The target is a plasmid stabilization protein, and the binder is a nanobody of 116 residues. The site spans several of the target's helices, strands and loops, and mixes charged side chains with aromatic and aliphatic ones.

Target sequence: MTIPCQVKFIDDELEKAFNSLSDEDPVKKAIIRAIQNIREDYQAGEYIPKNKIPKAYLKKYGINNVRVYDLPSAWRLMYTITGSSEIGIISVILDWMNHKDYEKLFGF

Starting nanobody: EVQLVESGGGQVETGGSLRLSCQASGSTSSIGWMAWFRQRPGKEREFVATIYFYDGLTTYGSSVKGRFTISRDNAKSTVYLQMNSLKPEDTAVYYCYARAILGSSWGQGTQVTVSS

In silico complex, binder last:
Amino acid sequence: MTIPCQVKFIDDELEKAFNSLSDEDPVKKAIIRAIQNIREDYQAGEYIPKNKIPKAYLKKYGINNVRVYDLPSAWRLMYTITGSSEIGIISVILDWMNHKDYEKLFGF
Amino acid sequence: EVQLVESGGGQVETGGSLRLSCQASGSTSSIGWMAWFRQRPGKEREFVATIYFYDGLTTYGSSVKGRFTISRDNAKSTVYLQMNSLKPEDTAVYYCYARAILGSSWGQGTQVTVSS
């Protein structure tokens, strides 16, 4: 079952930077497609076990759940879920990074 | 925490060149990508160039592609913007940006003025 959601960025500076990237940027193109898929179903990305969530996420913003959407060319898009199916679900874009940085950050 | 300091701005005539530098300090190992933005007089801040740290992928705004080059010196934690064939419309405050884990950092900006 797919569950639609709104998609937002964690902060205005990240959103501004993203929107300003070139339309020909392959990472931007991949993120746009990922956001479209996440809007249609917040479960499009894979759930990250709670014990793998970086401490910086927990301490800085109280983020206690993370999903990761695989992008082409070994990129990863991280997002967190807030709200509920009853009152509206919001997927919040946290970061995107290459696979190697992702493995270092999440301890894989 | 990442701190960014830009340098290298100044005045130059049309057709000239400048090289901007952005030195990163603090938790620089967490930086995933850096970028240059600019704010032209009376305009909103706009994208100039990005460099992704892991694979070195670079991207450019359409108005600067072919004239500007972003590069990185890992040994000095420094990102550069080589600006060639400068035009009056390149006049702006240029800002360095870094995205690290859950954090954006901006430099103070450096003025570039291109005279006719």

Every structure and outcome here comes from computation, and no affinity has been measured. Residues are numbered sequentially along each chain, not by an antibody scheme. Mutations are always in the nanobody, and each round is compared with the working design, the best one so far.

Q: What do D55S, L57S and G103N do together?

A: In CDR2, D55 grazes the target's W75 and L57 rests on its P26, while G103 in CDR3 just reaches its K60. The trio is expected to enhance affinity, and becomes the working design.

The nanobody shifts. S55 hydrogen bonds to the target's D101 and packs on its N98 and K100, S57 meets its W75, and N103 makes a backbone hydrogen bond with its Y61. Binder W33 trades packing on target W96 for a hydrogen bond to target D95, and binder E44 pairs with target K16. Removing a negative charge near target D101 may help, but this round cannot apportion credit.

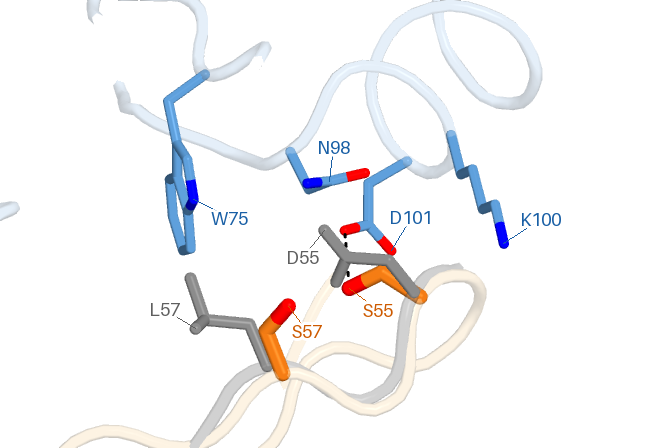
D55S and L57S near target W75, N98, K100 and D101, with the old binder laid onto the new pose, old side chains in gray, new ones in orange and target residues in blue. Throughout, dashed lines are the polar contacts of just the one model drawn; the discussion ignores those that don't recur across predictions.

Q: How does the design respond to Y52I, Y54D and N103I?

A: Y52 packs on the target's W75, M97 and D101 and hydrogen bonds to its W96. Y54 lies against its D101, K104 and L105, and N103 bonds to its Y61. Affinity is expected to fall sharply.

No reliable pose emerges. Losing two broad rings and placing an acid near target D101 are plausible causes, though none of the mutations is tested alone.

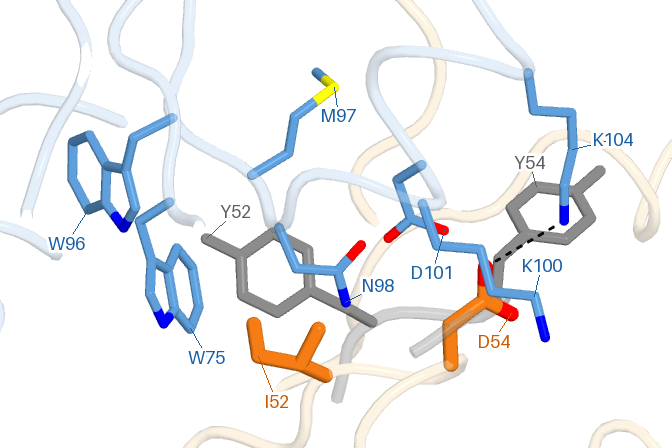
Y54D and Y52I with target W75, W96, M97, D101 and K104.

Q: What happens with R99V?

A: R99, in CDR3, forms salt bridges with the target's D11 and D95. Valine here is expected to reduce affinity greatly.

The model cannot place the nanobody with confidence, probably because a short, nonpolar side chain leaves both aspartates without their positive partner.

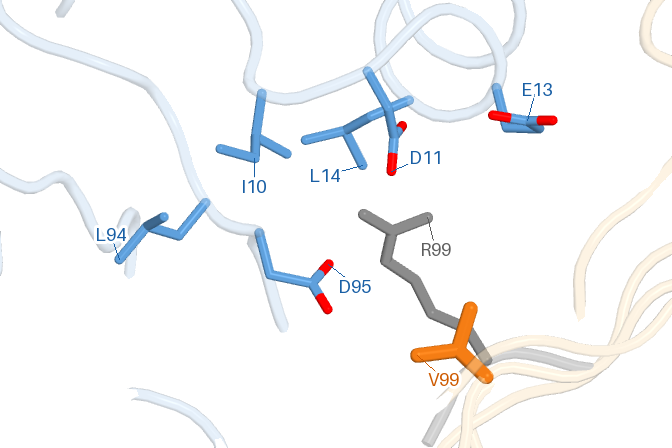
R99V laid onto the earlier pose, near target D11, L14 and D95.

Q: What about S55D, S57N and R99H?

A: S55 bonds to the target's D101, S57 sits on its W75, and R99 bridges its D11 and D95. A large reduction in affinity is expected.

The pose is again uncertain. Histidine is shorter than arginine and mostly uncharged at neutral pH, so it is probably a poor substitute, but the CDR2 mutations may contribute too.

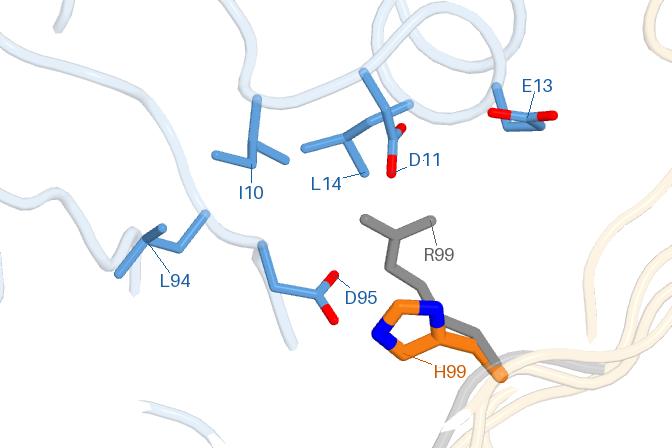
R99H laid onto the earlier pose, near target D11, L94 and D95.

Q: What does Y97R do?

A: Y97, at the base of CDR3, packs against the target's E13. The mutation is expected to reduce affinity substantially.

R97 keeps that packing and even adds a salt bridge to the glutamate, though binder F37 loses its own contact with it. The contacts don't explain so large a drop. Perhaps the ring supports neighboring nanobody side chains in a way arginine cannot.

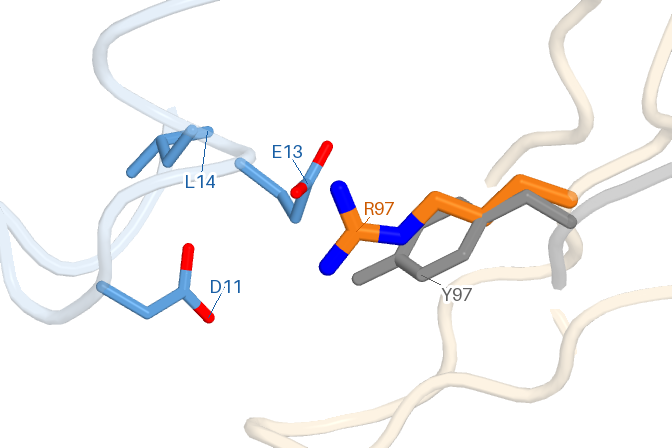
Y97R beside target D11, E13 and L14.

Q: What is the effect of S55D alone?

A: S55 hydrogen bonds to the target's D101 and packs on its N98 and K100. Restoring the original aspartate is expected to reduce affinity by a wide margin.

D55 only brushes target N98, and the nanobody shifts to recover some of its starting contacts. Binder W33 returns to target W96, and binder E44 loses target K16. Repulsion from target D101 is the likely cause, which suggests that serine 55 matters in the first round's gain.

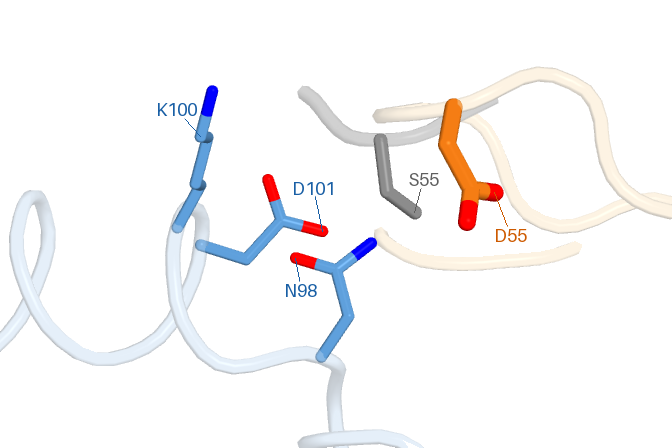
S55D with target N98, K100 and D101.

Q: How does G32T fare?

A: G32, in CDR1, makes only glancing contact with the target's D101 and L105. Threonine is expected to enhance affinity, and it joins the working design.

T32 itself barely reaches the target's D95 and L105, so contacts offer little explanation. A small branched residue may steady the loop where glycine leaves it flexible.

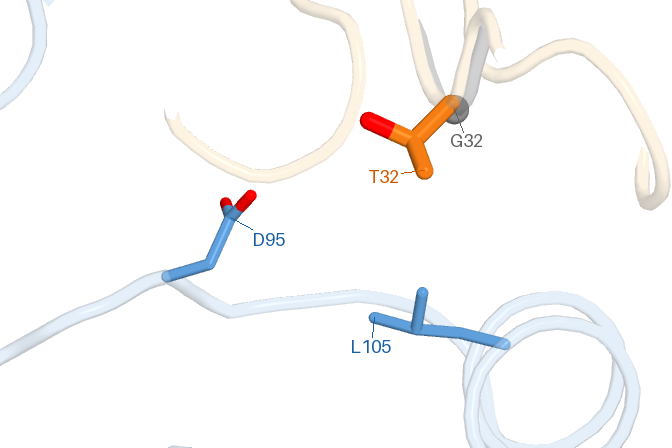
G32T near target D95 and L105.

Q: With T32 in place, what does S55D do?

A: S55 still bonds to the target's D101 and packs on its N98. Once more, the mutation is expected to reduce affinity steeply.

This time there is no dependable pose, consistent with two carboxylates repelling each other.

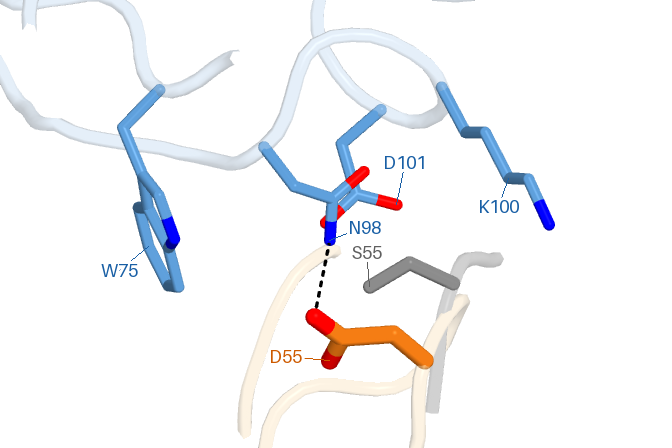
S55D with target W75, N98, K100 and D101.

Q: And S55T?

A: This replaces the same serine, beside the target's N98 and D101, with a residue one methyl group larger. Reduced affinity is expected, though the loss is milder than with aspartate.

T55 keeps the hydrogen bonds to target D101 but packs on that residue and target K100 instead of N98. Binder I101 also picks up target A56. The contacts show no clear defect, though the branch may fit this turn less comfortably.

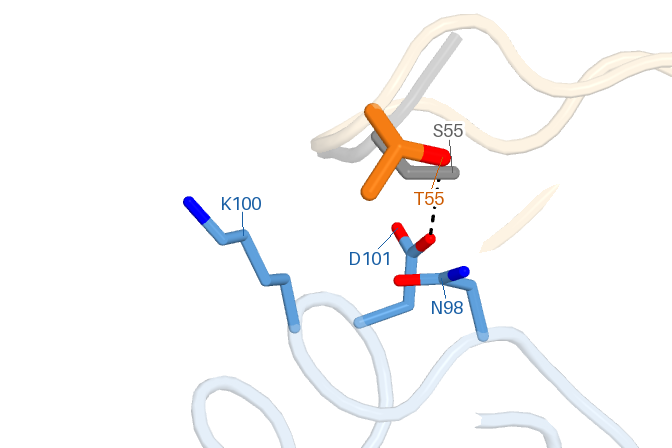
S55T with target N98, K100 and D101.

Q: What comes of combining T32Q, F53W and S55D?

A: T32 skims the target's D95 and L105, F53 skims its D101, and S55 bonds to that same aspartate. The combination is expected to reduce affinity.

Q32 packs on target L105, while W53 stays peripheral. D55 keeps a backbone hydrogen bond but puts its charge close to target D101, and binder Y52 stops packing there. This supports the repulsion idea. The loss is smaller than for S55D alone, so the other mutations may partly compensate.

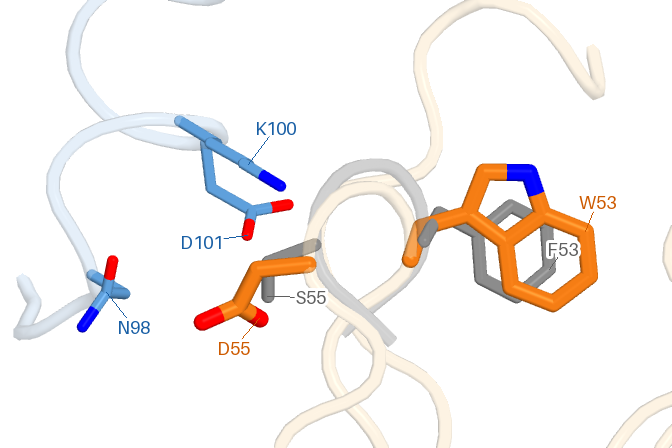
S55D and F53W near target N98, K100 and D101.

Q: How does R99N compare with the working design?

A: R99 is still paired with the target's D11 and D95. With asparagine, the expected reduction in affinity is large.

No convincing pose is found. Polarity alone seems insufficient, since asparagine has neither arginine's reach nor its charge.

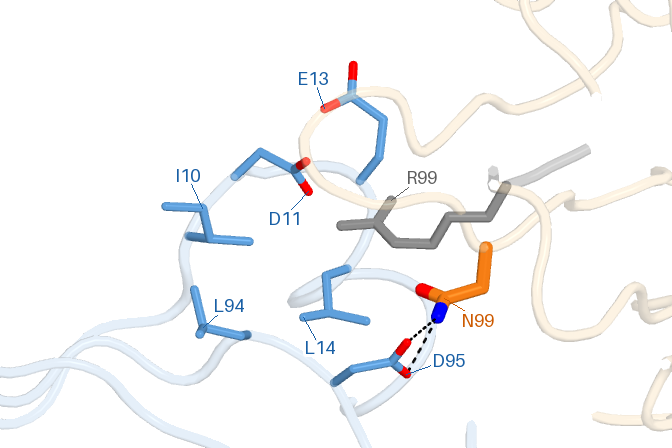
R99N laid onto the earlier pose, near target D11, L14 and D95.

Q: What does L102I change?

A: L102, in CDR3, nestles against the target's Y57, Y61 and L94. Affinity is expected to stay about the same, so the working design keeps leucine.

I102 packs on the target's I10 and Y61. Binder I101 gains contact with that tyrosine, while binder N103 loses its backbone bond to it. This hydrophobic patch appears to accept either isomer.

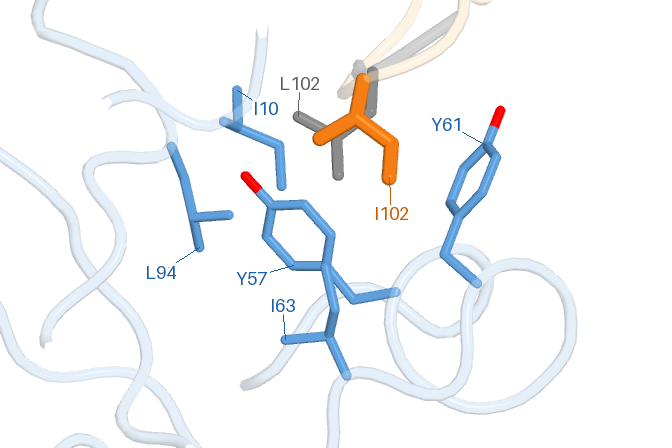
L102I among target I10, Y57, Y61, I63 and L94.

Q: What happens with T32F?

A: T32 lightly touches the target's D95 and L105. Phenylalanine is expected to reduce affinity, and threonine stays.

F32 packs on target L105, binder S55 gains target K100, and binder L102 gains target I10. The added contacts don't account for the loss. Position 32 may matter more for loop shape, with a bulky ring suiting it less well.

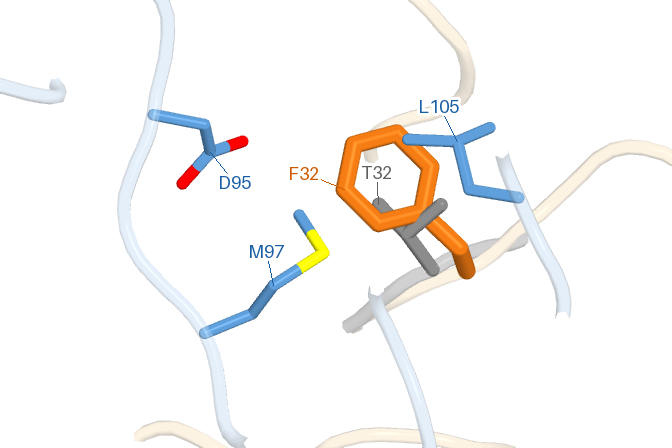
T32F near target D95, M97 and L105.

Q: What do W33Q, S57L and N103G do as a set?

A: W33 hydrogen bonds to the target's D95, S57 rests on its W75, and N103 has a backbone bond with its Y61. Together the mutations are expected to reduce affinity markedly.

Q33 preserves the bond to target D95 and L57 packs on target W75 and N98, but G103 loses target Y61 and only grazes K60. The missing tryptophan bulk, a crowded position 57 or a looser CDR3 could each be responsible.

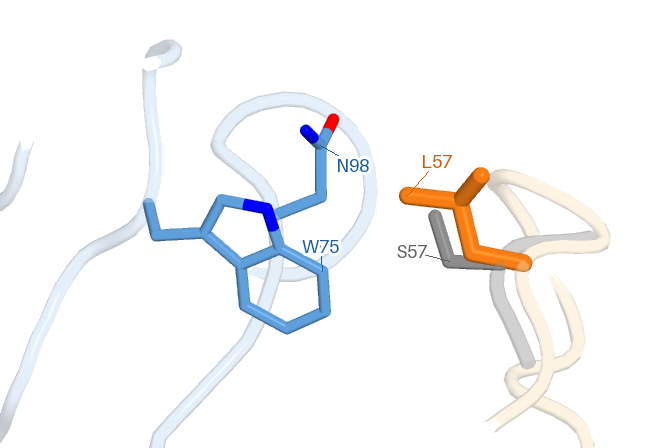
S57L with target W75 and N98.

Q: What about S57F by itself?

A: S57 lies against the target's W75. Putting a ring here is expected to reduce affinity.

F57 still packs on that tryptophan, but binder S55 loses target N98 and binder N103 loses its backbone bond to target Y61. The extra bulk may nudge the nanobody away from its other contacts.

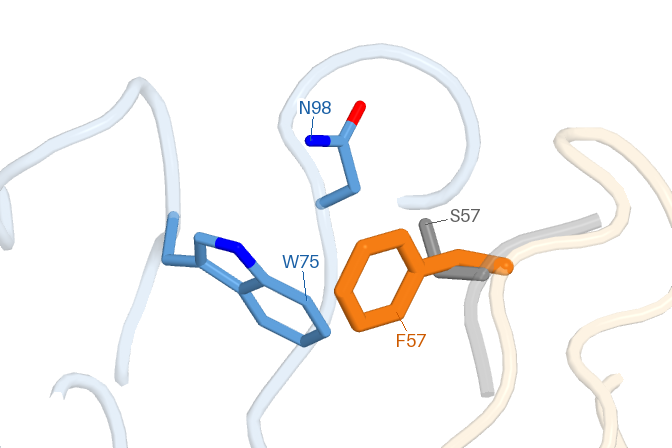
S57F with target W75 and N98.

Q: How do S57M, R99W and I101V play out?

A: S57 touches the target's W75, R99 pairs with its D11 and D95, and I101 packs on its Y57 and L105. A major reduction in affinity is expected.

M57 reaches target N98 as well as W75, while V101 loses target L105 and gains a backbone bond with target Y61. W99 packs on the target's I10, D11, L14 and D95 and hydrogen bonds to the last, but both salt bridges are gone. Given the other results at 99, lost charge is the leading suspect, though it is not isolated here.

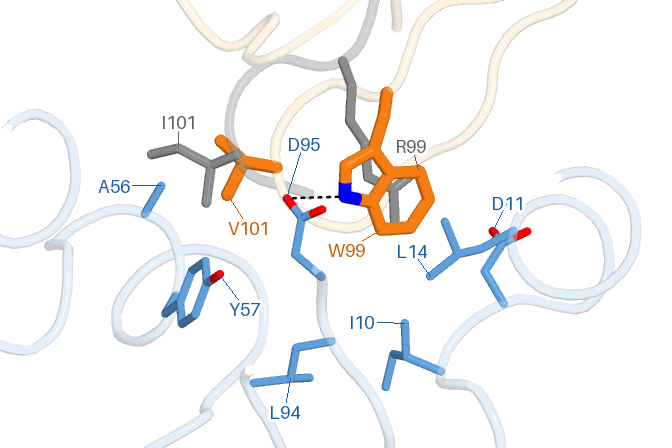
R99W and I101V with target I10, D11, L14, Y57 and D95.

Q: What follows from Y52V, F53R and Y54W?

A: Y52 packs on the target's W75, M97 and D101 and bonds to the backbone of its W96. F53 hardly touches the target, and Y54 covers its K100, D101 and K104. The set is expected to reduce affinity severely.

The nanobody has no trustworthy placement. Valine cannot supply the surface or hydroxyl of Y52, a plausible cause, but the other two mutations may share responsibility.

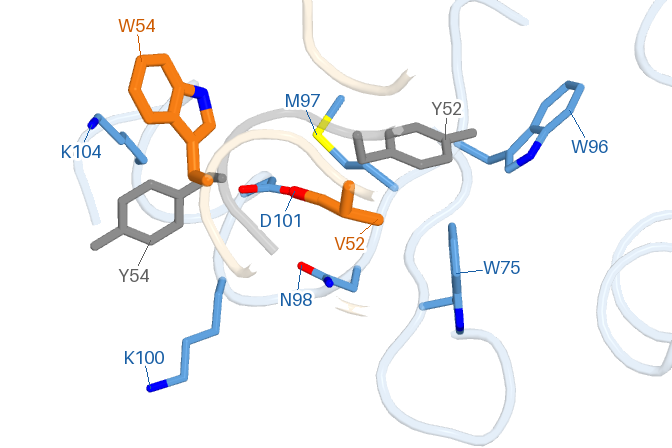
Y52V and Y54W with target W75, W96, M97, K100, D101 and K104.

Q: What is the effect of S104K?

A: S104, in CDR3, sits at the fringe of the target's D11 and E13. Enhanced affinity is expected, and lysine is carried into the working design.

Binder K104 packs on target E13 and forms a salt bridge with it. Binder N103 adds packing on target K60 and another hydrogen bond to target Y61. Unlike Y97R, this mutation supplies a charge without giving up a ring, which may explain the difference.

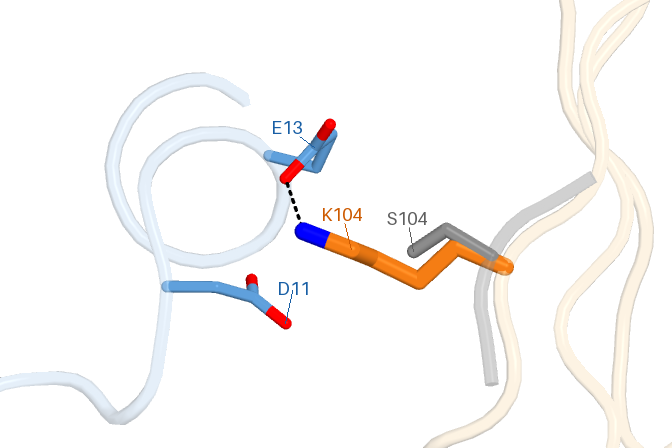
S104K beside target D11 and E13.

Q: What does F53G do?

A: F53 makes only faint contact with the target's D101. Removing its side chain is expected to reduce affinity.

G53 is just as peripheral, but binder W33 loses packing on target D95 and binder W106 loses its hydrogen bond to target E13. The effect is probably indirect, with phenylalanine helping to hold the loops in shape.

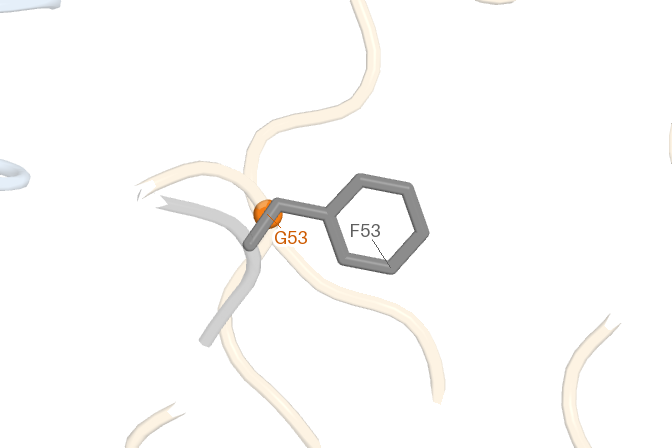
F53G, with no target residue close enough to be drawn.

The best design overall carries G32T, D55S, L57S, G103N and S104K. It has a confidently modelled interface and is expected to have much higher affinity than the starting nanobody.

Final nanobody: EVQLVESGGGQVETGGSLRLSCQASGSTSSITWMAWFRQRPGKEREFVATIYFYSGSTTYGSSVKGRFTISRDNAKSTVYLQMNSLKPEDTAVYYCYARAILNKSWGQGTQVTVSS

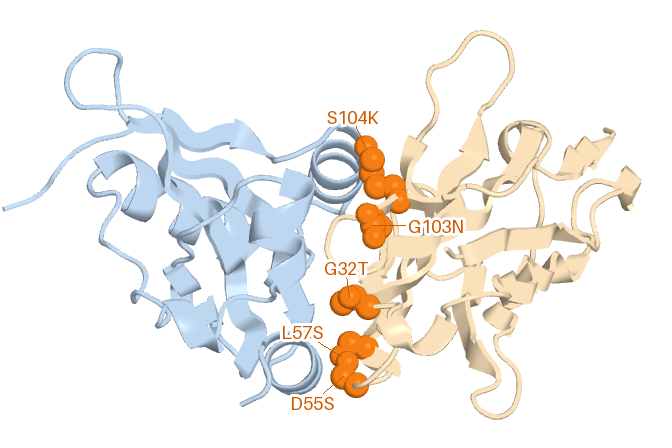
The final complex, with the target in pale blue, the binder in pale orange and side chains that differ from the start as orange spheres.

So what does this target want? The predictions favor a long, positive side chain at binder position 99 to bridge target D11 and D95, and every variant lacking that arginine fares far worse. They also favor lysine at 104 and tyrosine at 97, both against target E13.

In CDR2, the predictions favor a small, neutral hydrogen-bonding residue at 55, facing target D101, and serine over phenylalanine at 57. Binder Y52 and Y54 cover the target from W75 and W96 to K104, while binder W33 bonds to target D95, although these three are only ever changed in combination. In CDR3, binder I101 and leucine or isoleucine at 102 suit the patch around target Y57 and Y61, with binder N103 adding hydrogen bonds. Threonine at 32 and phenylalanine at 53 are preferred despite little direct contact.

The changes to avoid, by these predictions, are an acid at 55, loss of the charge at 99, arginine at 97, bulky rings at 32 or 57, and glycine at 53.